# Mutating a minibinder against a Bacillaceae SRPBCC family protein

The target, an SRPBCC family protein from Bacillaceae (possibly one domain of it): MKTIEYSIVIHKPVHEVFQYVEDLSKRPNWESGVVKAKVINGNNYEKGATLQVTSKIVGKKVVAEADVVEFEENQKTECVANKPFTHIITNIYEPLSNESTRLIRKGTADPDEVKKFFKFATPMVMKMMEKNLKETSETLKEQLEKKLVD

The starting design, a 66-residue helical minibinder: DIEEEISKNKKLSDEAKSFVFRIVEAIKNKDSSEKILEAIILMIEEFDDDETEAAMRILDKYLEEQ

Modelled complex:
């Protein structure tokens, strides 16, 4: 297994960061292409939930599912998605002060499965995955630090 | 001339060419890395290996030039 990671400091309390990042209705705000996300095997976003994420990519509707395998309020979430290959998405929340949080975001996958899916262009894809992790995390920081309007 | 390179590629069907054009347009419009990556994933899922290899060579070259 190989892990890519991005860490960012958000000048908000940990509970505000967790509530925004893990609010499924807010995902379209910071994950471009995402139209909606919801729990499909019950009512609660918690360990054991299955999430369905709907995106619009190049004019096409794409539906993906992920299983919530860890859910520790204000501390950690971890999900396993199976498309286009099995990968693990981990968010870790560390309070630095009453008004500041370190958000650590990780993507983990088997490098052989990634290479098999993308064929020979794997270095470009890995760079794009790292850039995506950075871009979405920076968007979260920008939106959370602007909350005065909301 | 990335559009000419796509159009002249004999390994790409018309459908694959159209898809690659849309990916290039997303790159030119500075769409997010997420959208571009997901578009590449969708292309790989929809077309056969010969077409996706040809498309990925074009895209890899284009992205290096950016």

The site is largely hydrophobic. The target presents F117, F118, F120, M124, M128 and M129, along with I57, V58 and P84. Its polar residues here include S32, K60, K119, K131, N132 and E135. The binder meets this surface mainly with helices 3 and 4, and helix 2 reaches target V58 and K60.

All structures and changes in binding described here are predicted, not measured. Each round mutates the template, meaning the best design so far, and every mutation is in the binder.

Round 1. What does S33W do at the start of helix 3? Prediction: the mutation is computed to be unfavorable. The serine lies against target K131 and N132 and hydrogen-bonds to E135 through both backbone and side chain. Tryptophan lacks that hydroxyl and may be too bulky here, but the variant cannot be placed reliably on the target, so the cause is uncertain. The starting design remains the template.

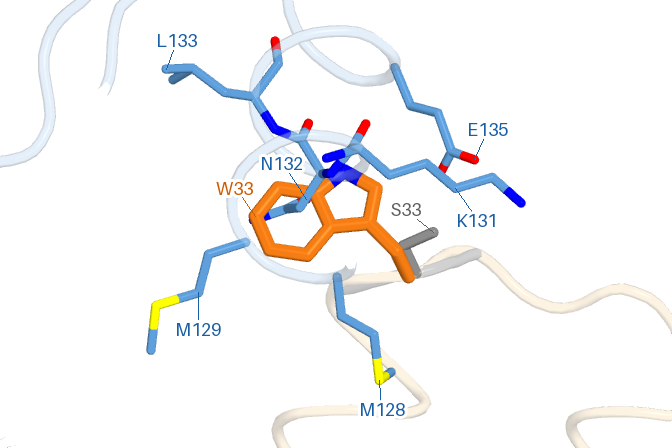
S33W laid onto the earlier pose near target K131, N132 and E135, with the old side chain gray, the new one orange and target residues blue. Only one of the repeated predictions is pictured each time, with dashes for its possible hydrogen bonds; some don't hold up in repeat predictions, and the text doesn't count them.

Round 2. How does I40F/L63R fare? Prediction: the pair is predicted to be damaging, and the template stays. Binder I40, in helix 3, touches target F118 and M128, while binder L63, in helix 4, touches target M124. A larger ring could crowd this nonpolar surface, and a charge could suit it poorly. With no dependable pose for the variant, neither idea can be checked.

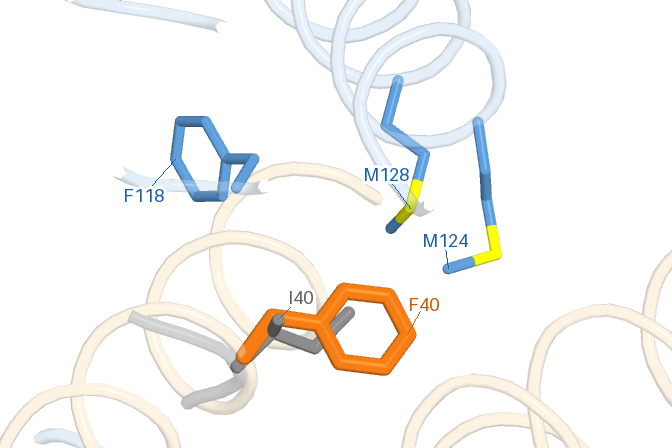
I40F with target F118, M124 and M128.

Round 3. What about I41F, in the middle of helix 3? Prediction: this change is computed to be favorable. The isoleucine contacts target P84, F117 and F118. Phenylalanine keeps P84 and F117, leaves F118, and reaches F85 and M129, suggesting that the ring fills this hydrophobic patch more fully. Nearby, binder I44 gains a backbone hydrogen bond to target K116, although binder S33 loses some of its contacts. I41F enters the template.

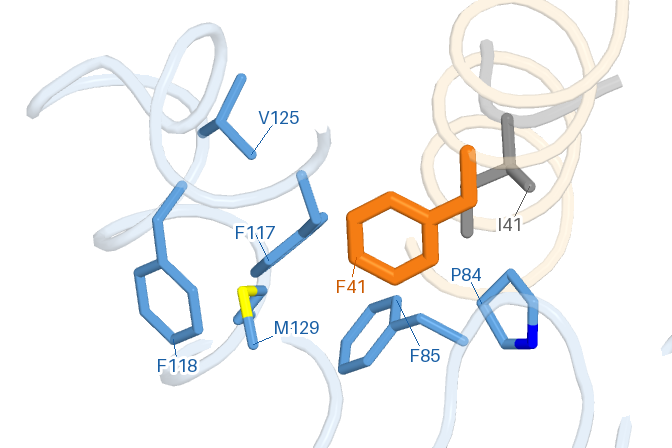
I41F among target P84, F85, F117, F118 and M129.

Round 4. What follows when E34G removes a side chain early in helix 3? Prediction: the removal is predicted to be advantageous. The glutamate touches target N132 and hydrogen-bonds to the backbone of target S32, but it also sits close to the negative charge of target E31. Glycine instead makes a backbone hydrogen bond to N132. Relief of repulsion, perhaps with a closer backbone approach, plausibly outweighs glycine's usual cost in a helix. E34G is carried forward.

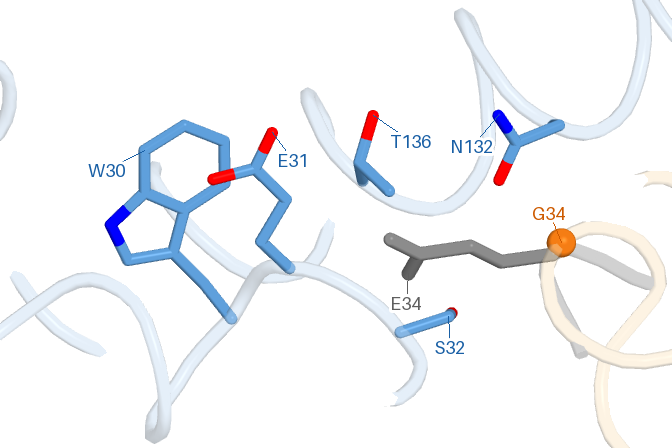
E34G beside target E31, S32 and N132.

Round 5. How does E45F, late in helix 3, compare? Prediction: it is computed to be unfavorable and is not kept. In the template, the glutamate forms a salt bridge with target K83. Phenylalanine exchanges this for contact with target P84, F85, K116 and F117, while binder F19, S33 and E53 lose contacts elsewhere. The added nonpolar surface apparently does not repay those losses.

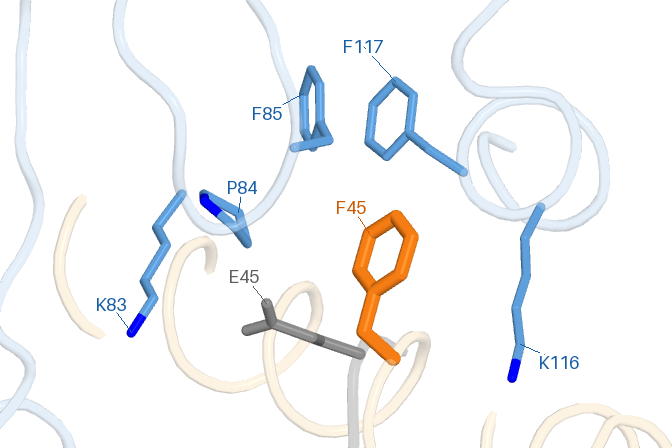
E45F with target K83, P84, F85, K116 and F117.

Round 6. What happens when D49N removes a charge from helix 4? Prediction: the swap is predicted to be tolerated, with essentially no change. Aspartate forms salt bridges with target K116 and K119 and touches F120, whereas asparagine only grazes these residues. The bridges may be worth little overall, as is common when water competes for the charges. The template keeps D49.

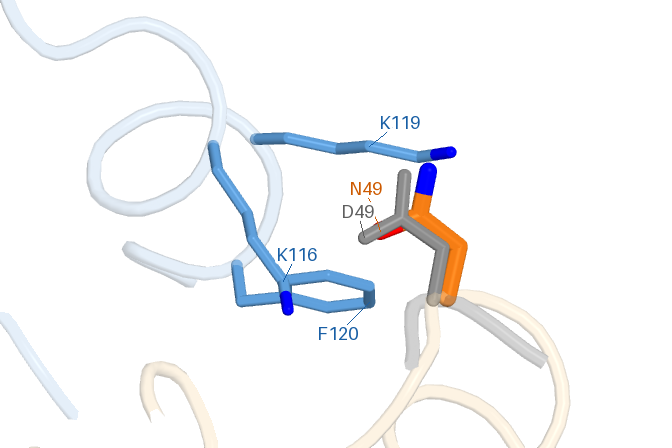
D49N near target K116, K119 and F120.

Round 7. What comes of trimming two helix 3 side chains with S33A/E38D? Prediction: together they are computed to be favorable. Alanine gives up the side-chain hydrogen bond to target E135 but keeps the backbone one, and still lies against target K131 and N132. Aspartate touches target I57, as glutamate did. Binder F41 now reaches target V125, and binder I44 reaches target F117, while a few other contacts lapse. The helix may sit more snugly, though neither mutation can be credited alone. Both join the template.

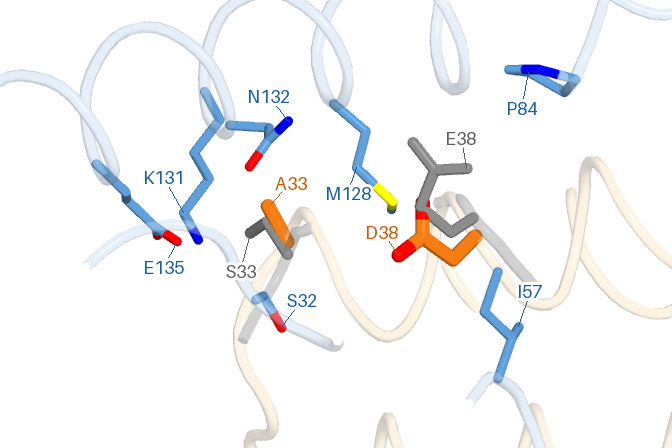
S33A/E38D with target I57, K131, N132 and E135.

Round 8. How does the design respond to L42E/M56P? Prediction: the combination is predicted to be damaging, and it is dropped. The binder shifts on the target. Its residue 42 moves from target I57 to V58, and its R22 loses hold of V58. Proline retains methionine's contact with target F120 and adds A121, but proline tends to distort a helix. That strain in helix 4, a new charge against nonpolar side chains, or both could be responsible.

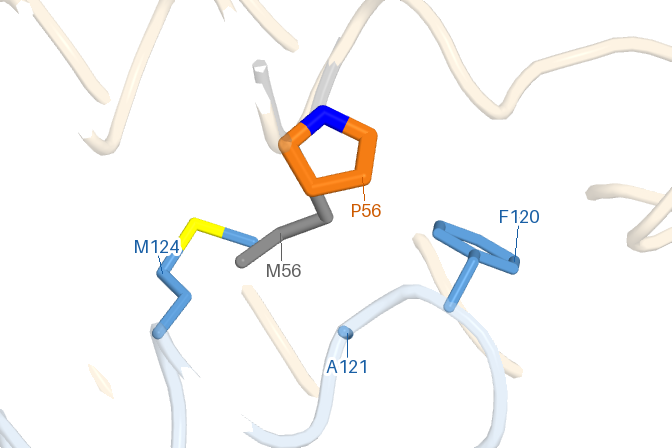
M56P near target F120, A121 and M124, with the old binder laid onto the new pose.

Round 9. What is the effect of A39D/F41L in helix 3? Prediction: it is computed to be unfavorable. Binder residue 39 makes only faint contact with target V58 in either form. Leucine at 41 touches target F117 and F118 but gives up the ring's reach to P84, F85, V125 and M129. This fits the preference for phenylalanine in round 3, although the new aspartate may share the blame. The template is unchanged.

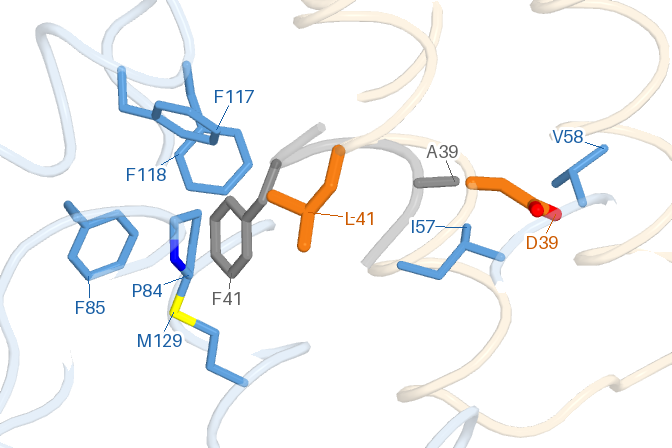
A39D/F41L with target V58, P84, F85, F117, F118 and M129.

Round 10. Does R22L, in helix 2, make a difference? Prediction: it is predicted to be tolerated, leaving the design about level. Arginine rests against target V58 and hydrogen-bonds to its backbone. Leucine keeps only the nonpolar contact, while binder D49 regains its salt bridge with target K116. The hydrogen bond seems dispensable or easily offset. R22 stays in the template.

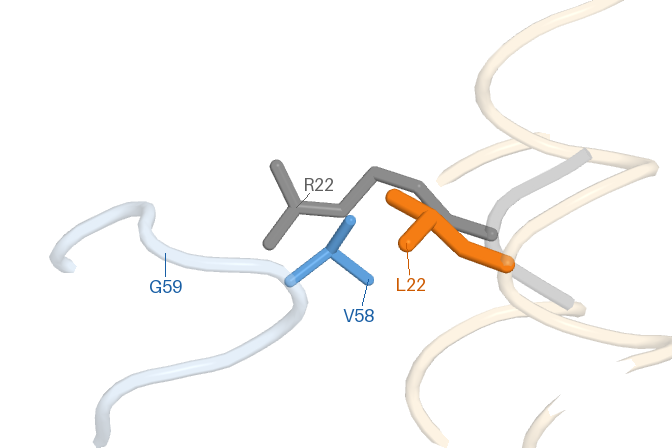
R22L beside target V58 and G59.

Round 11. Where does K35Y/E45Q lead? Prediction: the pair is computed to be neutral and is not adopted. Binder K35 hardly reaches target S32, whereas tyrosine spreads over target S32, G33, I57 and V58 and hydrogen-bonds to the V58 backbone. Further along helix 3, glutamine loses the salt bridge with target K83. A gain and a loss may cancel, or both changes may matter little.

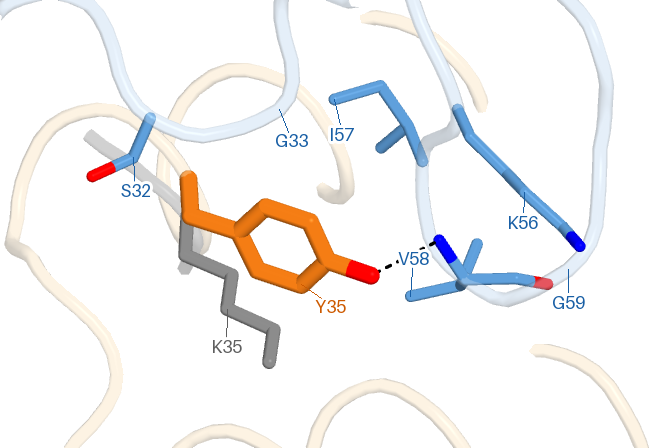
K35Y with target S32, G33, I57 and V58.

Round 12. What does I44E do in helix 3? Prediction: it is predicted to be severely damaging. Isoleucine nestles against target K116, F117 and F120, with a backbone hydrogen bond to K116. Glutamate loses that bond and lies against target F117 and F118, whose rings offer its charge no partner. Stripping water from a carboxylate there is probably costly. Binder F41 also loses target F85 and V125. The template retains I44.

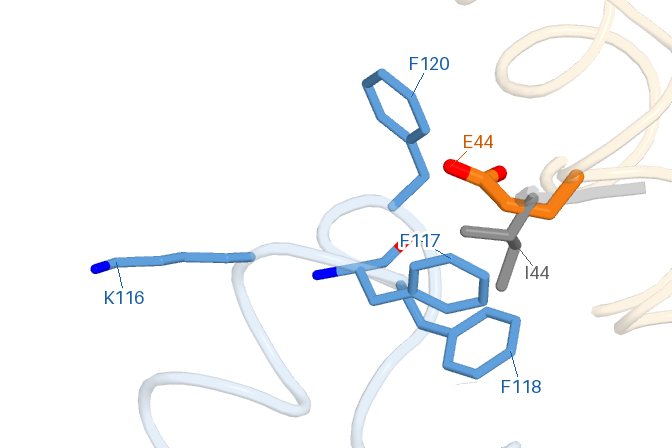
I44E among target K116, F117, F118 and F120.

Round 13. How about I36T/D60R, spanning helices 3 and 4? Prediction: this variant is computed to be unfavorable and is set aside. Threonine still touches target M128, but has less nonpolar surface than isoleucine. Arginine contacts target T122 and M124 but lacks the hydrogen bond that aspartate makes to T122. Either change could account for the result.

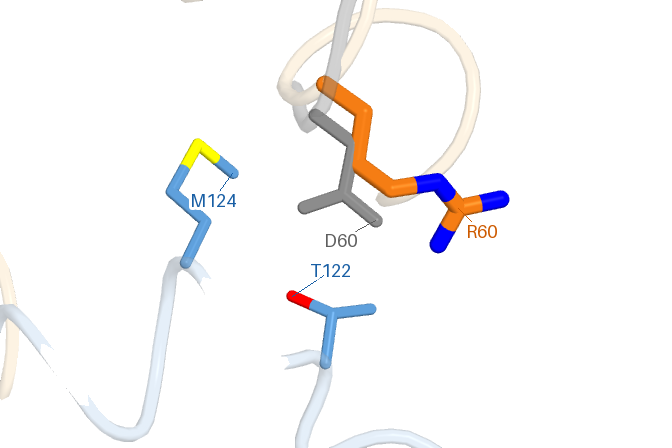
D60R near target T122 and M124.

Round 14. What happens with A33R at the head of helix 3? Prediction: arginine is predicted to be damaging, so alanine stays. The new side chain reaches target M128 and forms a salt bridge with target E135, but it comes close to the positive charge of target K131. Alanine's backbone hydrogen bond to E135 disappears, and binder L42 and I44 lose nonpolar contacts. Bulk and repulsion may together outweigh the bridge.

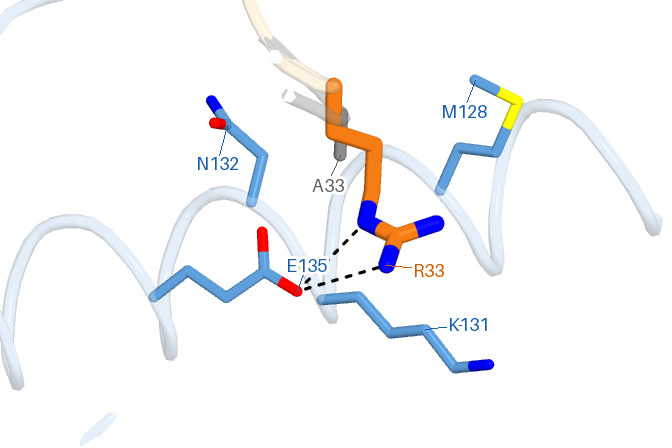
A33R with target M128, K131, N132 and E135.

Round 15. And A33W/F47E? Prediction: the pair is computed to be unfavorable, leaving the template as it is. Tryptophan preserves alanine's contacts with target K131, N132 and E135 and adds M128. Binder residue 47, in a loop, keeps its backbone hydrogen bond to target K116. These contacts do not explain the outcome. Rounds 1 and 14 suggest that bulk at 33 is unwelcome, but F47E could also contribute.

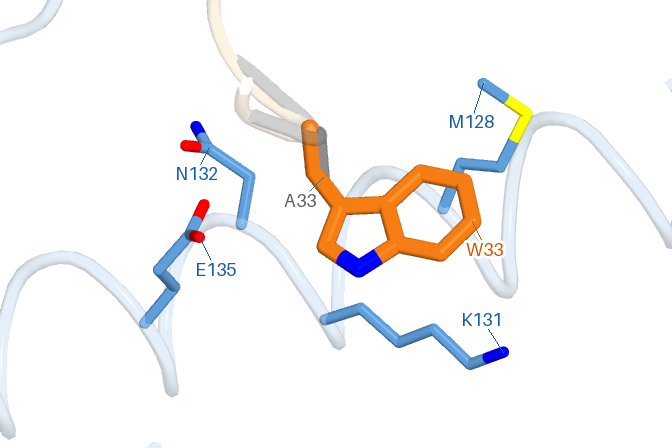
A33W beside target M128, K131, N132 and E135.

Round 16. What do the arginines of F19R/S32R bring? Prediction: they are predicted to be advantageous. Binder F19, in helix 2, only brushes target K60, and R19 has no lasting target contact. In the loop before helix 3, binder residue 32 trades a hydrogen bond with target S32 for bonds to target T139 and the E135 backbone. Binder F41 and I44 gain target F118, though F41 loses target F85 and binder R22 loses target V58. The long reach of R32 is a plausible cause, but it is not tested alone. Both mutations enter the template.

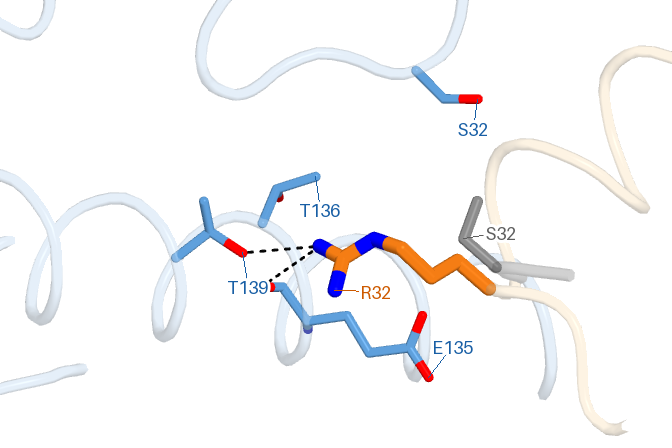
S32R with target S32, E135, T136 and T139.

Round 17. How does E64N fare near the end of helix 4? Prediction: it is computed to be unfavorable, and E64 remains. Glutamate leans on target M124, while the shorter asparagine makes no consistent contact. Binder D60 also loses its hydrogen bond to the M124 backbone, and binder M56 loses target T122. Asparagine is a poorer helix former, so this stretch may sit less securely.

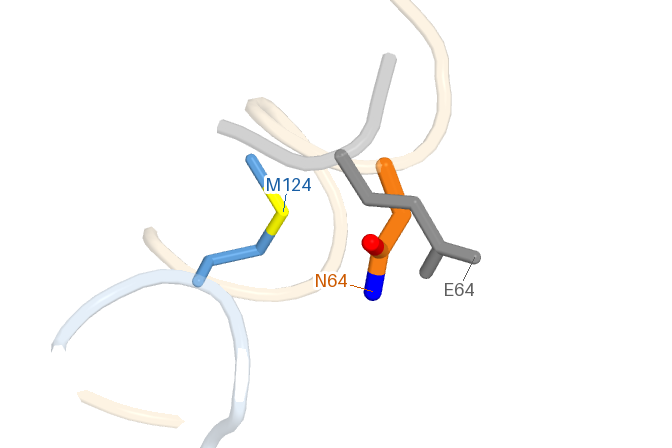
E64N next to target M124.

Round 18. What about T52L, earlier in helix 4? Prediction: the mutation is predicted to be damaging and is not kept. Threonine fits against target F118 and K119, whereas leucine touches F120 instead. Binder F41 and I44 also lose target F118, although they regain target F85 and a backbone hydrogen bond to target K116, respectively. The larger side chain seems to disturb the shared fit around F118.

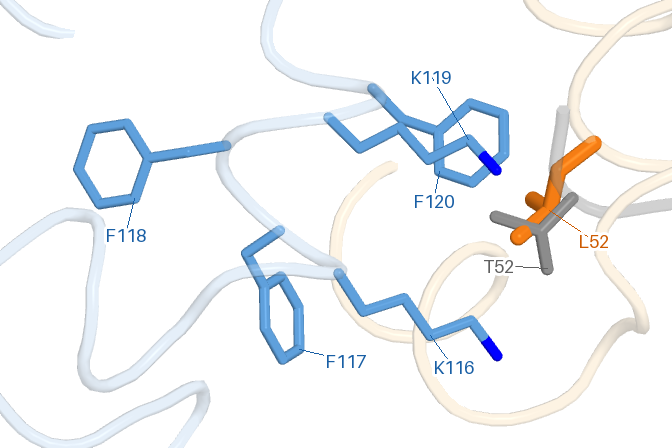
T52L with target F117, F118, K119 and F120.

The best design overall is the template from round 16: DIEEEISKNKKLSDEAKSRVFRIVEAIKNKDRAGKILDAIFLMIEEFDDDETEAAMRILDKYLEEQ

It carries F19R/S32R/S33A/E34G/E38D/I41F. Its predicted binding is far better than that of the starting design, and its interface is modelled with confidence.

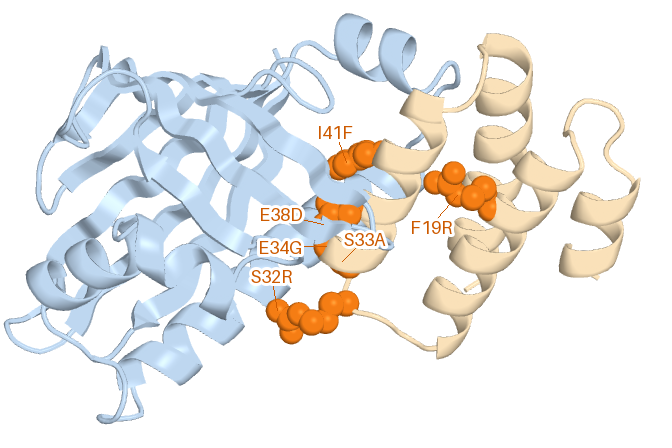
The final complex, with the target pale blue, the binder pale orange and side chains that differ from the start as orange spheres.

For this target, the predictions favor a hydrophobic face on helix 3. It has phenylalanine at 41 against target P84, F117, F118 and M129, and a nonpolar residue at 44 against target F117 and F118. Binder I36 and L37 cover target M128, and binder L42 covers target I57 and V58, though none of these is tested alone. At the head of the helix, small residues at 33 and 34 are favored, with backbone hydrogen bonds to target E135 and N132. Arginine at 32 and aspartate at 38 also contact the target, each having arrived in a favorable pair.

Along helix 4, the predictions favor keeping the compact T52 beside target F118 and E64 beside target M124, with binder M56, D60 and L63 completing that face. They weigh most heavily against a negative charge at 44. They also advise against bulk at 33, an acid next to target E31, and replacing binder E45 with phenylalanine, even though the ring touches more of the target.